Our starting design was a minibinder of 67 residues, with two helices joined by a loop, lying against the helices of its target, the bacterial flagellar basal body rod protein FlgB.

Here is the target: MLDALHRDVTWATLEQGMRGLSRREQAIAVNVDNVNTPGYKRHEIDFKTGLREALAGSGNRTQLSSQLRGSESREFVIDTESFNNDLNGVDIEHEMKLLAETSIDRATNYSLMQKKLRTYKMVMRDGR

And here is the starting binder: MDDDDSDRPASEKDAKIDELKRLLMKNQALSQRLQDEISDGDFDEDEIERLLDAQSELQRELADLIA

Every structure and binding outcome we will discuss came from a computational prediction, and none was measured.

The binder's first helix laid I17, L20, L24, L34 and I38 along the target, from I92 and L99 at one end to M18 and W11 at the other. In the loop, binder F43 met target L2 and L5. The second helix ran back past target K121, L117, Q114 and Y110, finishing near A100.

Each step edited the binder and was compared with the best design up to that point, which I will call the parent sequence.

## Step 1: E45->V

We begin at the head of the second helix, where binder E45 rested against target L117 and K121. With valine there, predicted affinity was much higher, and the edit entered the parent sequence.

The valine kept both neighbors and added target Y120, while the binder's loop picked up target H6 and W11. A compact nonpolar group probably suited this patch better than a carboxylate, since even lysine offers a long hydrocarbon stem.

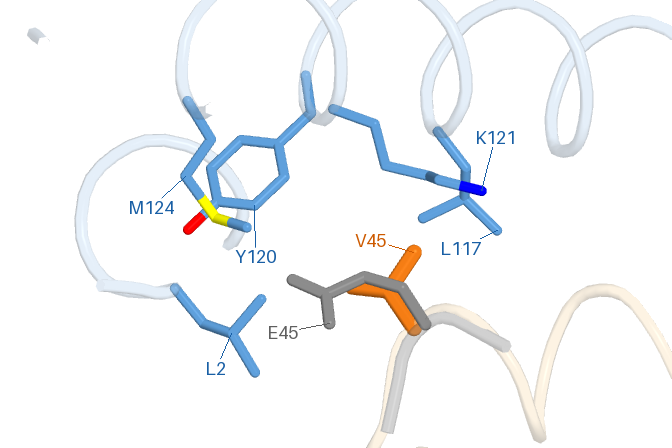
Binder E45->V, with the old side chain in gray, the new one in orange, and target residues including L117, Y120 and K121 in blue. Only one of the repeated predictions is pictured each time, with dashes for its possible hydrogen bonds; a bond that most other predictions lack is treated as absent in the text.

## Step 2: Q55->I

Midway along the second helix, binder Q55 touched target R106 and hydrogen-bonded to target Y110. The calculation disfavored isoleucine in its place.

Isoleucine still touched Y110, but without the hydrogen bond or the reach to R106. It may have given up those interactions while offering nothing in return.

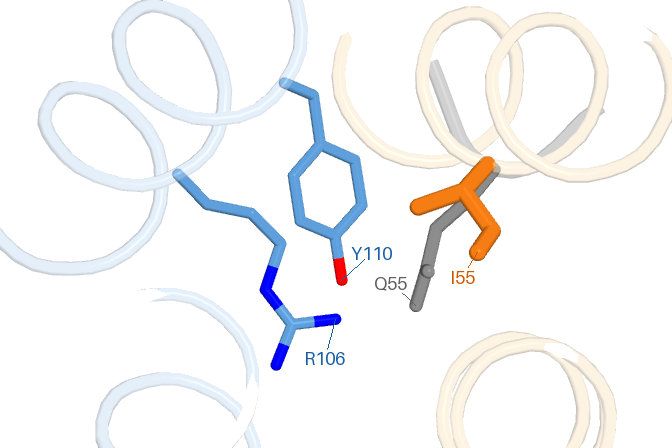
Binder Q55->I beside target R106 and Y110.

## Step 3: A63->M

Farther down that helix, binder A63 had no lasting contact with the target. Methionine made a better predicted binder and was carried forward.

Its longer side chain reached target A100, S103 and I104, apparently covering surface that alanine was too short to use.

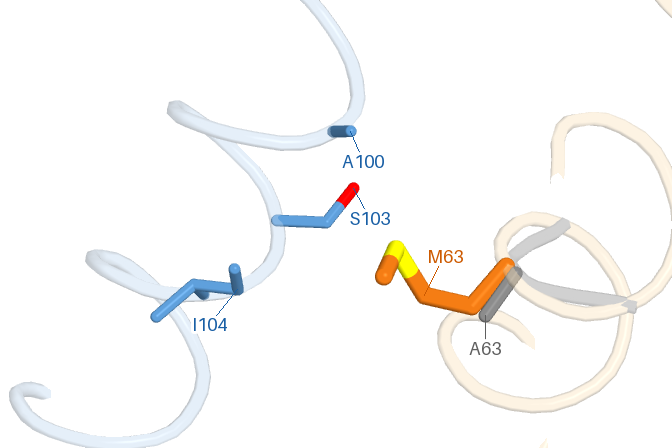
Binder A63->M with target A100, S103 and I104.

## Step 4: I38->M

Now let us cross to the end of the first helix, where binder I38 lay against target E15 and M18. Methionine here was expected to reduce affinity, so the parent sequence stood.

The new side chain added target W11 and M113, but binder L34 lost target Y110, and contacts at the helix's far end also slipped. A small repositioning of the helix may have outweighed the local gain.

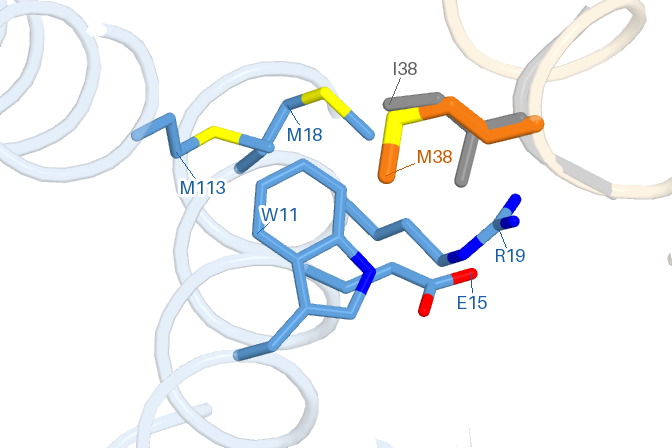
Binder I38->M among target W11, E15, M18 and M113.

## Step 5: Q35->S

One turn back, binder Q35 leaned on target R19 and hydrogen-bonded to target S22. Predicted affinity was lower with serine, and the edit was dropped.

Serine formed a hydrogen bond to R19, but lost the packing and the link to S22. The longer side chain probably covered this stretch of target helix better.

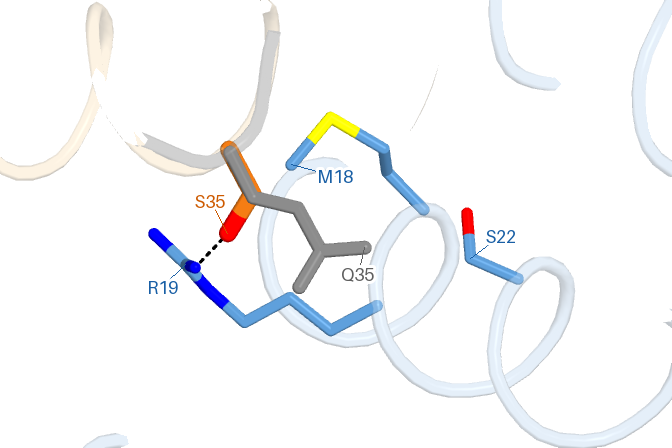
Binder Q35->S facing target M18, R19 and S22.

## Step 6: L20->Q

Earlier in the first helix, binder L20 was nestled against target V32 and M96. Glutamine gave a far poorer predicted binder.

It only grazed target I92, and binder L24 and N27 lost their packing against target E25. The likely problem was a polar amide on a greasy patch, where it would have to shed water without finding a good partner.

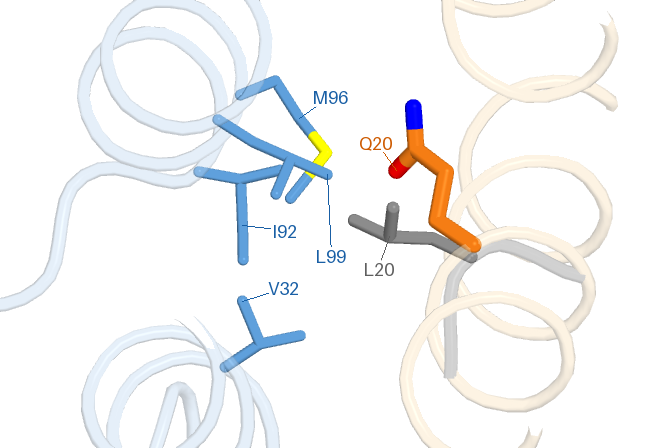
Binder L20->Q near target V32, I92, M96 and L99.

## Step 7: I17->S

A turn away, binder I17 touched target I92. Changing it to serine was disfavored by the calculation.

Serine made no consistent contact, and nearby binder K21 stopped packing against target V32 and D33. This suggests that hydrophobic bulk helped hold this end of the helix down.

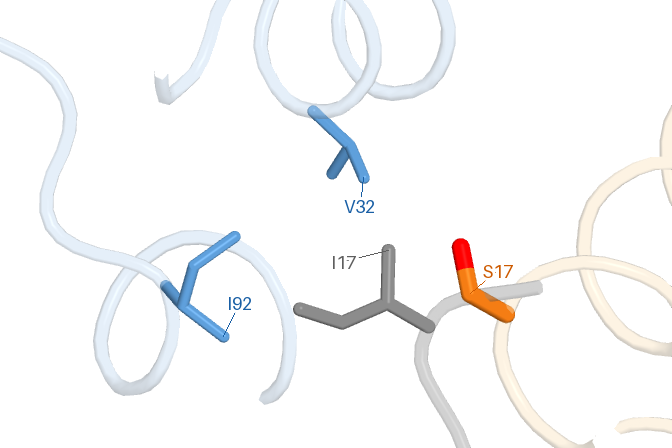
Binder I17->S with target V32 and I92.

## Step 8: L24->Y

Binder L24, also in the first helix, sat among target E25, A29 and L99, bridging two target helices. Tyrosine was expected to reduce affinity sharply.

The ring lay along target E25, Q26 and A29 and no longer met L99. It was probably too large for the leucine's niche, and so gave up the bridge.

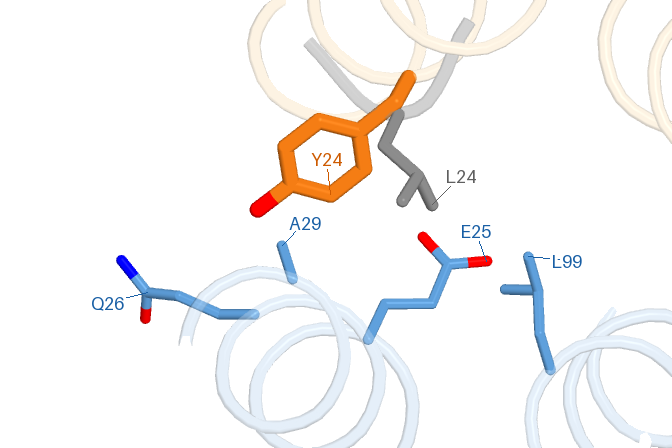
Binder L24->Y among target E25, Q26, A29 and L99.

## Step 9: L52->F

Back on the second helix, binder L52 contacted target Y110, M113 and Q114. Phenylalanine left predicted affinity about the same, and the parent sequence kept leucine.

The ring held Y110 and Q114 but lost M113, with gains and losses elsewhere. This site seemed able to accommodate a larger hydrophobic group without profiting from it.

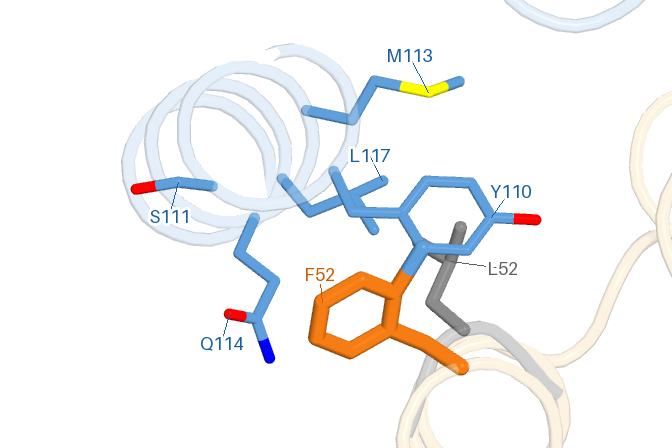
Binder L52->F beside target Y110, M113 and Q114.

## Step 10: Q28->L + Q35->M + F43->S

In the first helix, binder Q28 only skimmed target E25, Q26 and A29, while binder Q35 engaged target R19 and S22. Binder F43, in the loop, was surrounded by target L2, H6, W11 and L117. Together, the edits made a poorer predicted binder, and none was kept.

The leucine settled against target S22, E25 and Q26, and the methionine against target M18 and R19, but the serine scarcely reached L2. Removing the aromatic ring is a plausible cause, although no edit in this set was tried alone.

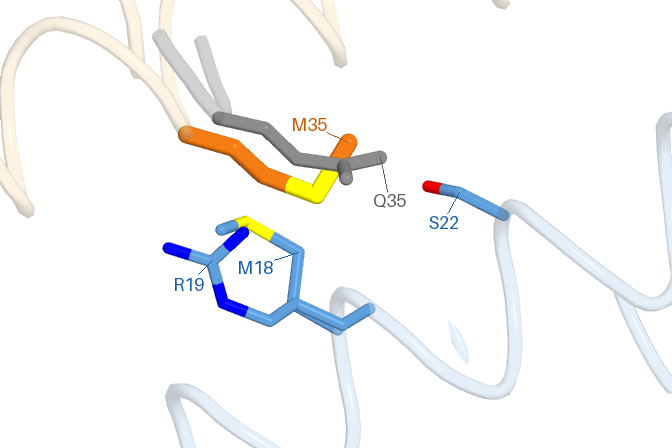
Binder Q35->M with target M18, R19 and S22.

## Step 11: L24->D

We return to binder L24 and its target neighbors E25, A29 and L99. With aspartate, predicted affinity was lower.

Aspartate kept A29, lost L99 and brought its negative charge close to that of E25. Repulsion may have contributed, but tyrosine had also lost L99, which points to the value of leucine's fit between the target helices.

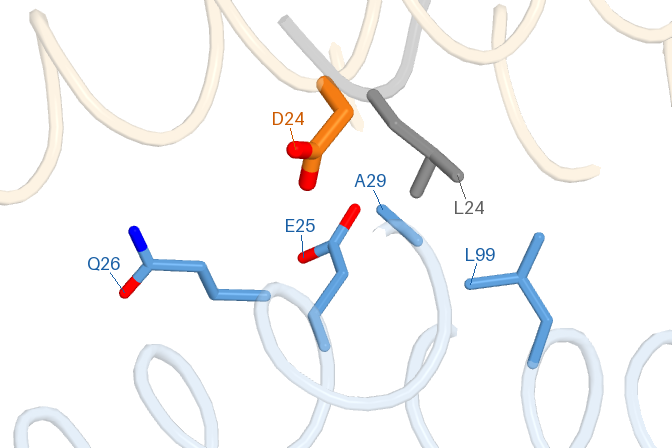
Binder L24->D near target E25, A29 and L99.

## Step 12: D53->Q + Q55->A + S56->I

In the middle of the second helix, binder D53 hydrogen-bonded to target Q114, binder Q55 engaged target R106 and Y110, and binder S56 just brushed that tyrosine. The calculation favored this combination, and all three edits joined the parent sequence.

The new glutamine preserved the bond to Q114, alanine stayed against Y110, and isoleucine spread across target Y110, S111 and Q114. Binder Q59 also gained target A107 and Y110, and the backbone of binder E49 bonded to Q114. The added packing may have paid for the hydrogen bond lost at position 55, but we cannot divide the credit among the edits.

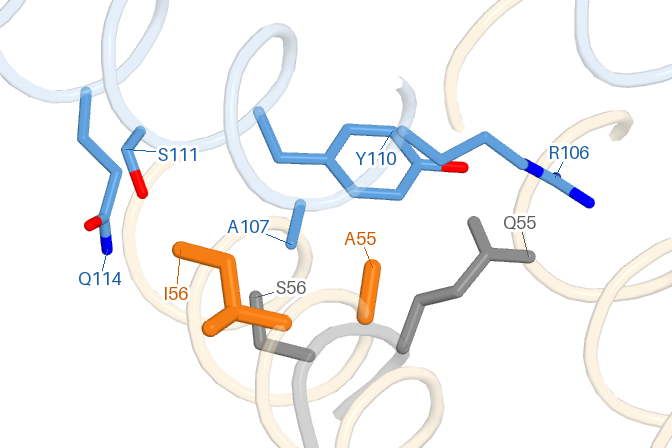
Binder S56->I and Q55->A with target R106, Y110, S111 and Q114.

## Step 13: D5->M + I38->M + A67->S

Binder D5 and A67, at opposite ends of the chain, had no stable target partners, while binder I38 now touched target W11 and E15. Predicted affinity was essentially unchanged, and the set was not adopted.

Both end positions stayed unengaged, and the methionine at 38 added target M18 and M113. That edit had been disfavored alone, but both the parent sequence and the accompanying edits differed here, and the contacts do not explain the discrepancy.

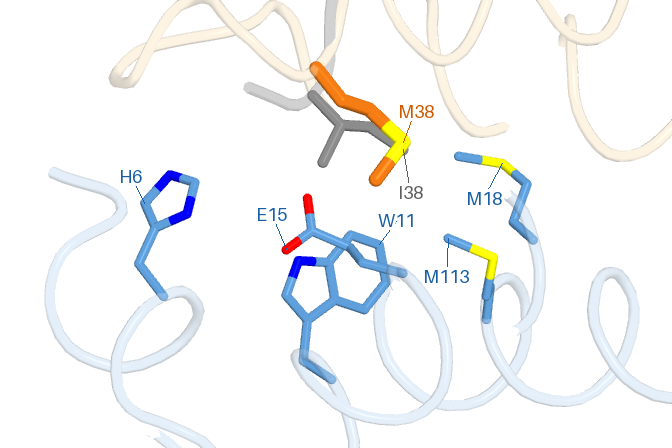
Binder I38->M beside target H6, W11, E15, M18 and M113.

## Step 14: Q59->W

Binder Q59 reached from the second helix to target R106, A107 and Y110. Tryptophan was expected to reduce affinity and was set aside.

It traded those partners for target S103, and the bond from the backbone of binder E49 to target Q114 disappeared. The broad ring probably could not fit where glutamine had lain.

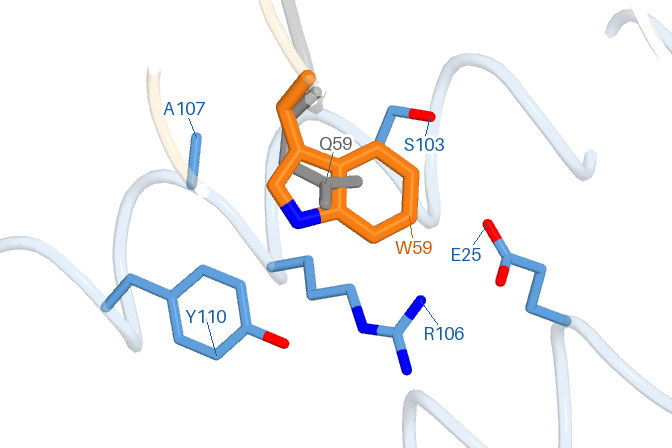
Binder Q59->W near target S103, R106, A107 and Y110.

## Step 15: I56->L

One turn earlier, binder I56 covered target Y110, S111 and Q114. The calculation had no clear preference between it and leucine, so isoleucine stayed.

Leucine kept Y110 and shifted toward target A107. Either branching pattern apparently served to cover the surface around the tyrosine.

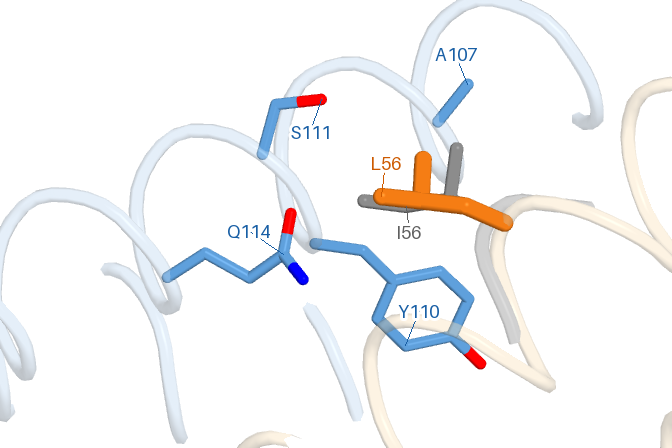
Binder I56->L with target A107, Y110, S111 and Q114.

## Step 16: Q59->N

Consider binder Q59 again, still against target R106, A107 and Y110. Shortening it to asparagine produced a comparable predicted binder, leaving the parent sequence as it was.

Asparagine retained R106 and hydrogen-bonded to the backbone of target S103. Like tryptophan, it lost A107 and Y110, so its smaller size and its remaining interactions may explain why it was tolerated.

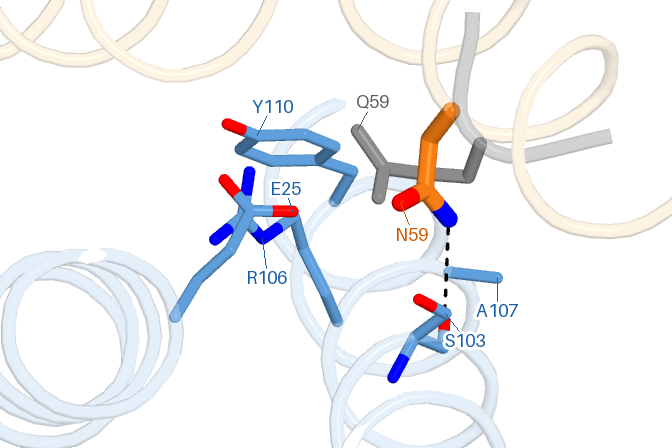
Binder Q59->N beside target S103, R106, A107 and Y110.

## Step 17: N27->S + I38->M + A67->V

In the first helix, binder N27 touched and hydrogen-bonded to target E25, and binder I38 met target W11 and E15. The binder's terminal A67 had no regular partner. Predicted affinity stayed about level, and these edits were not retained.

Serine preserved the bond to E25, valine found no partner, and methionine again added target M18 and M113. Once more, a wider reach at position 38 came without an overall gain.

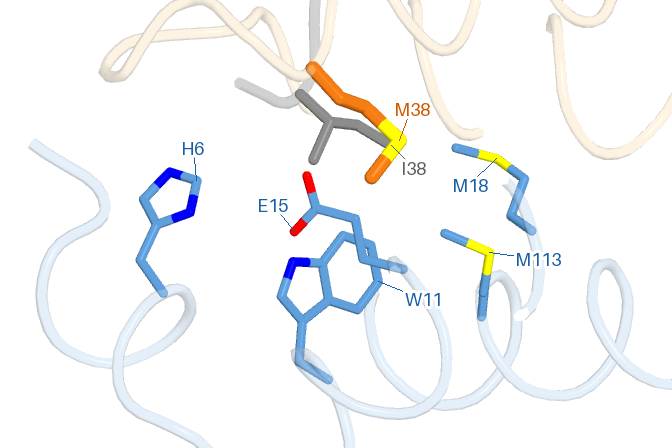
Binder I38->M with target W11, E15, M18 and M113.

## Step 18: S31->A

From the middle of the first helix, binder S31 hydrogen-bonded to target R106. Alanine was expected to leave affinity much the same, and serine remained.

Alanine made only glancing contact with target S22, R106 and Y110. The hydrogen bond was perhaps worth little because water could satisfy the same groups.

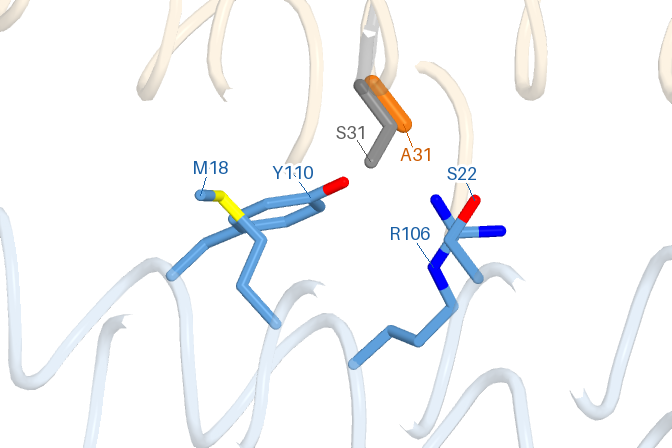
Binder S31->A near target S22, R106 and Y110.

## Step 19: I48->K + L62->R + I66->T

Along the second helix, binder I48 touched target L117, binder L62 touched target L99, and binder I66 covered target L99 and A100. The combination was disfavored by the calculation and discarded.

Lysine still met L117. Arginine kept L99, formed a salt bridge with target E25 and hydrogen-bonded to target S103, but approached the positive charge of target R106. Threonine held only A100. Repulsion and reduced hydrophobic cover may have outweighed the new polar bonds, though no single edit can be blamed.

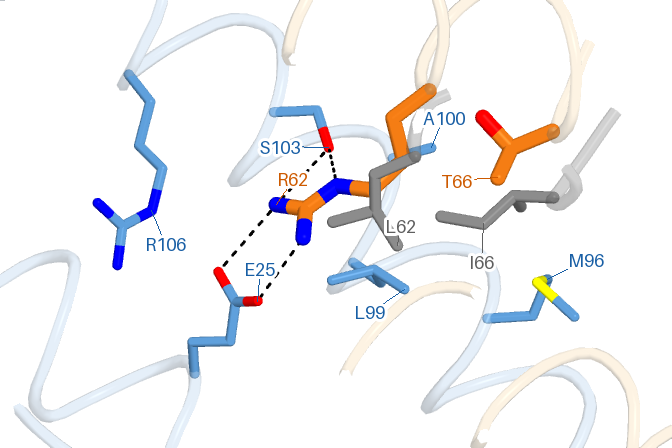
Binder L62->R and I66->T with target E25, L99, A100, S103 and R106.

## What this target wants

The best design overall came from step 12 and carried E45->V + D53->Q + Q55->A + S56->I + A63->M. It was a far better predicted binder than the start, with a confidently modelled interface.

Here is its sequence: MDDDDSDRPASEKDAKIDELKRLLMKNQALSQRLQDEISDGDFDVDEIERLLQAAIELQRELMDLIA

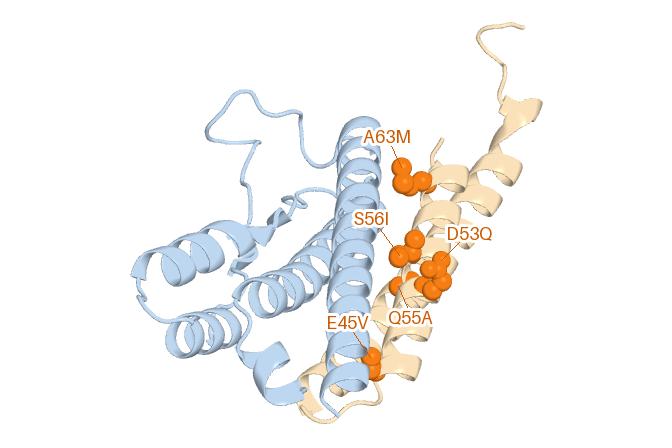
The whole final complex, with the target in pale blue, the binder in pale orange, and side chains that differ from the start as orange spheres.

So what should we take away? On the binder's second helix, the predictions favored nonpolar side chains sized to their sites. The clearest cases were valine at 45, against target L117 and K121, and methionine at 63, reaching target S103 and I104. Binder Q53, A55 and I56 were favored as a group around target Y110 and Q114. There was room for leucine at 56, phenylalanine at 52 and either amide side chain at 59.

On the first helix, the predictions favored keeping aliphatic side chains at 17, 20 and 24, facing the target surface formed by A29, I92, M96 and L99, and preferred glutamine to serine at 35. They also supported keeping binder F43, I48, L62 and I66 hydrophobic, although that evidence came only from combined edits.

The predictions argued against polar replacements at binder positions 17, 20 and 24, large rings at 24 and 59, and probably like charges beside target E25 or R106. Extra contacts alone were a poor guide, as methionine at 38 showed, and the hydrogen bond at 31 was dispensable. What the predictions favored was preserving the first helix's hydrophobic fit while extending the nonpolar cover of the second.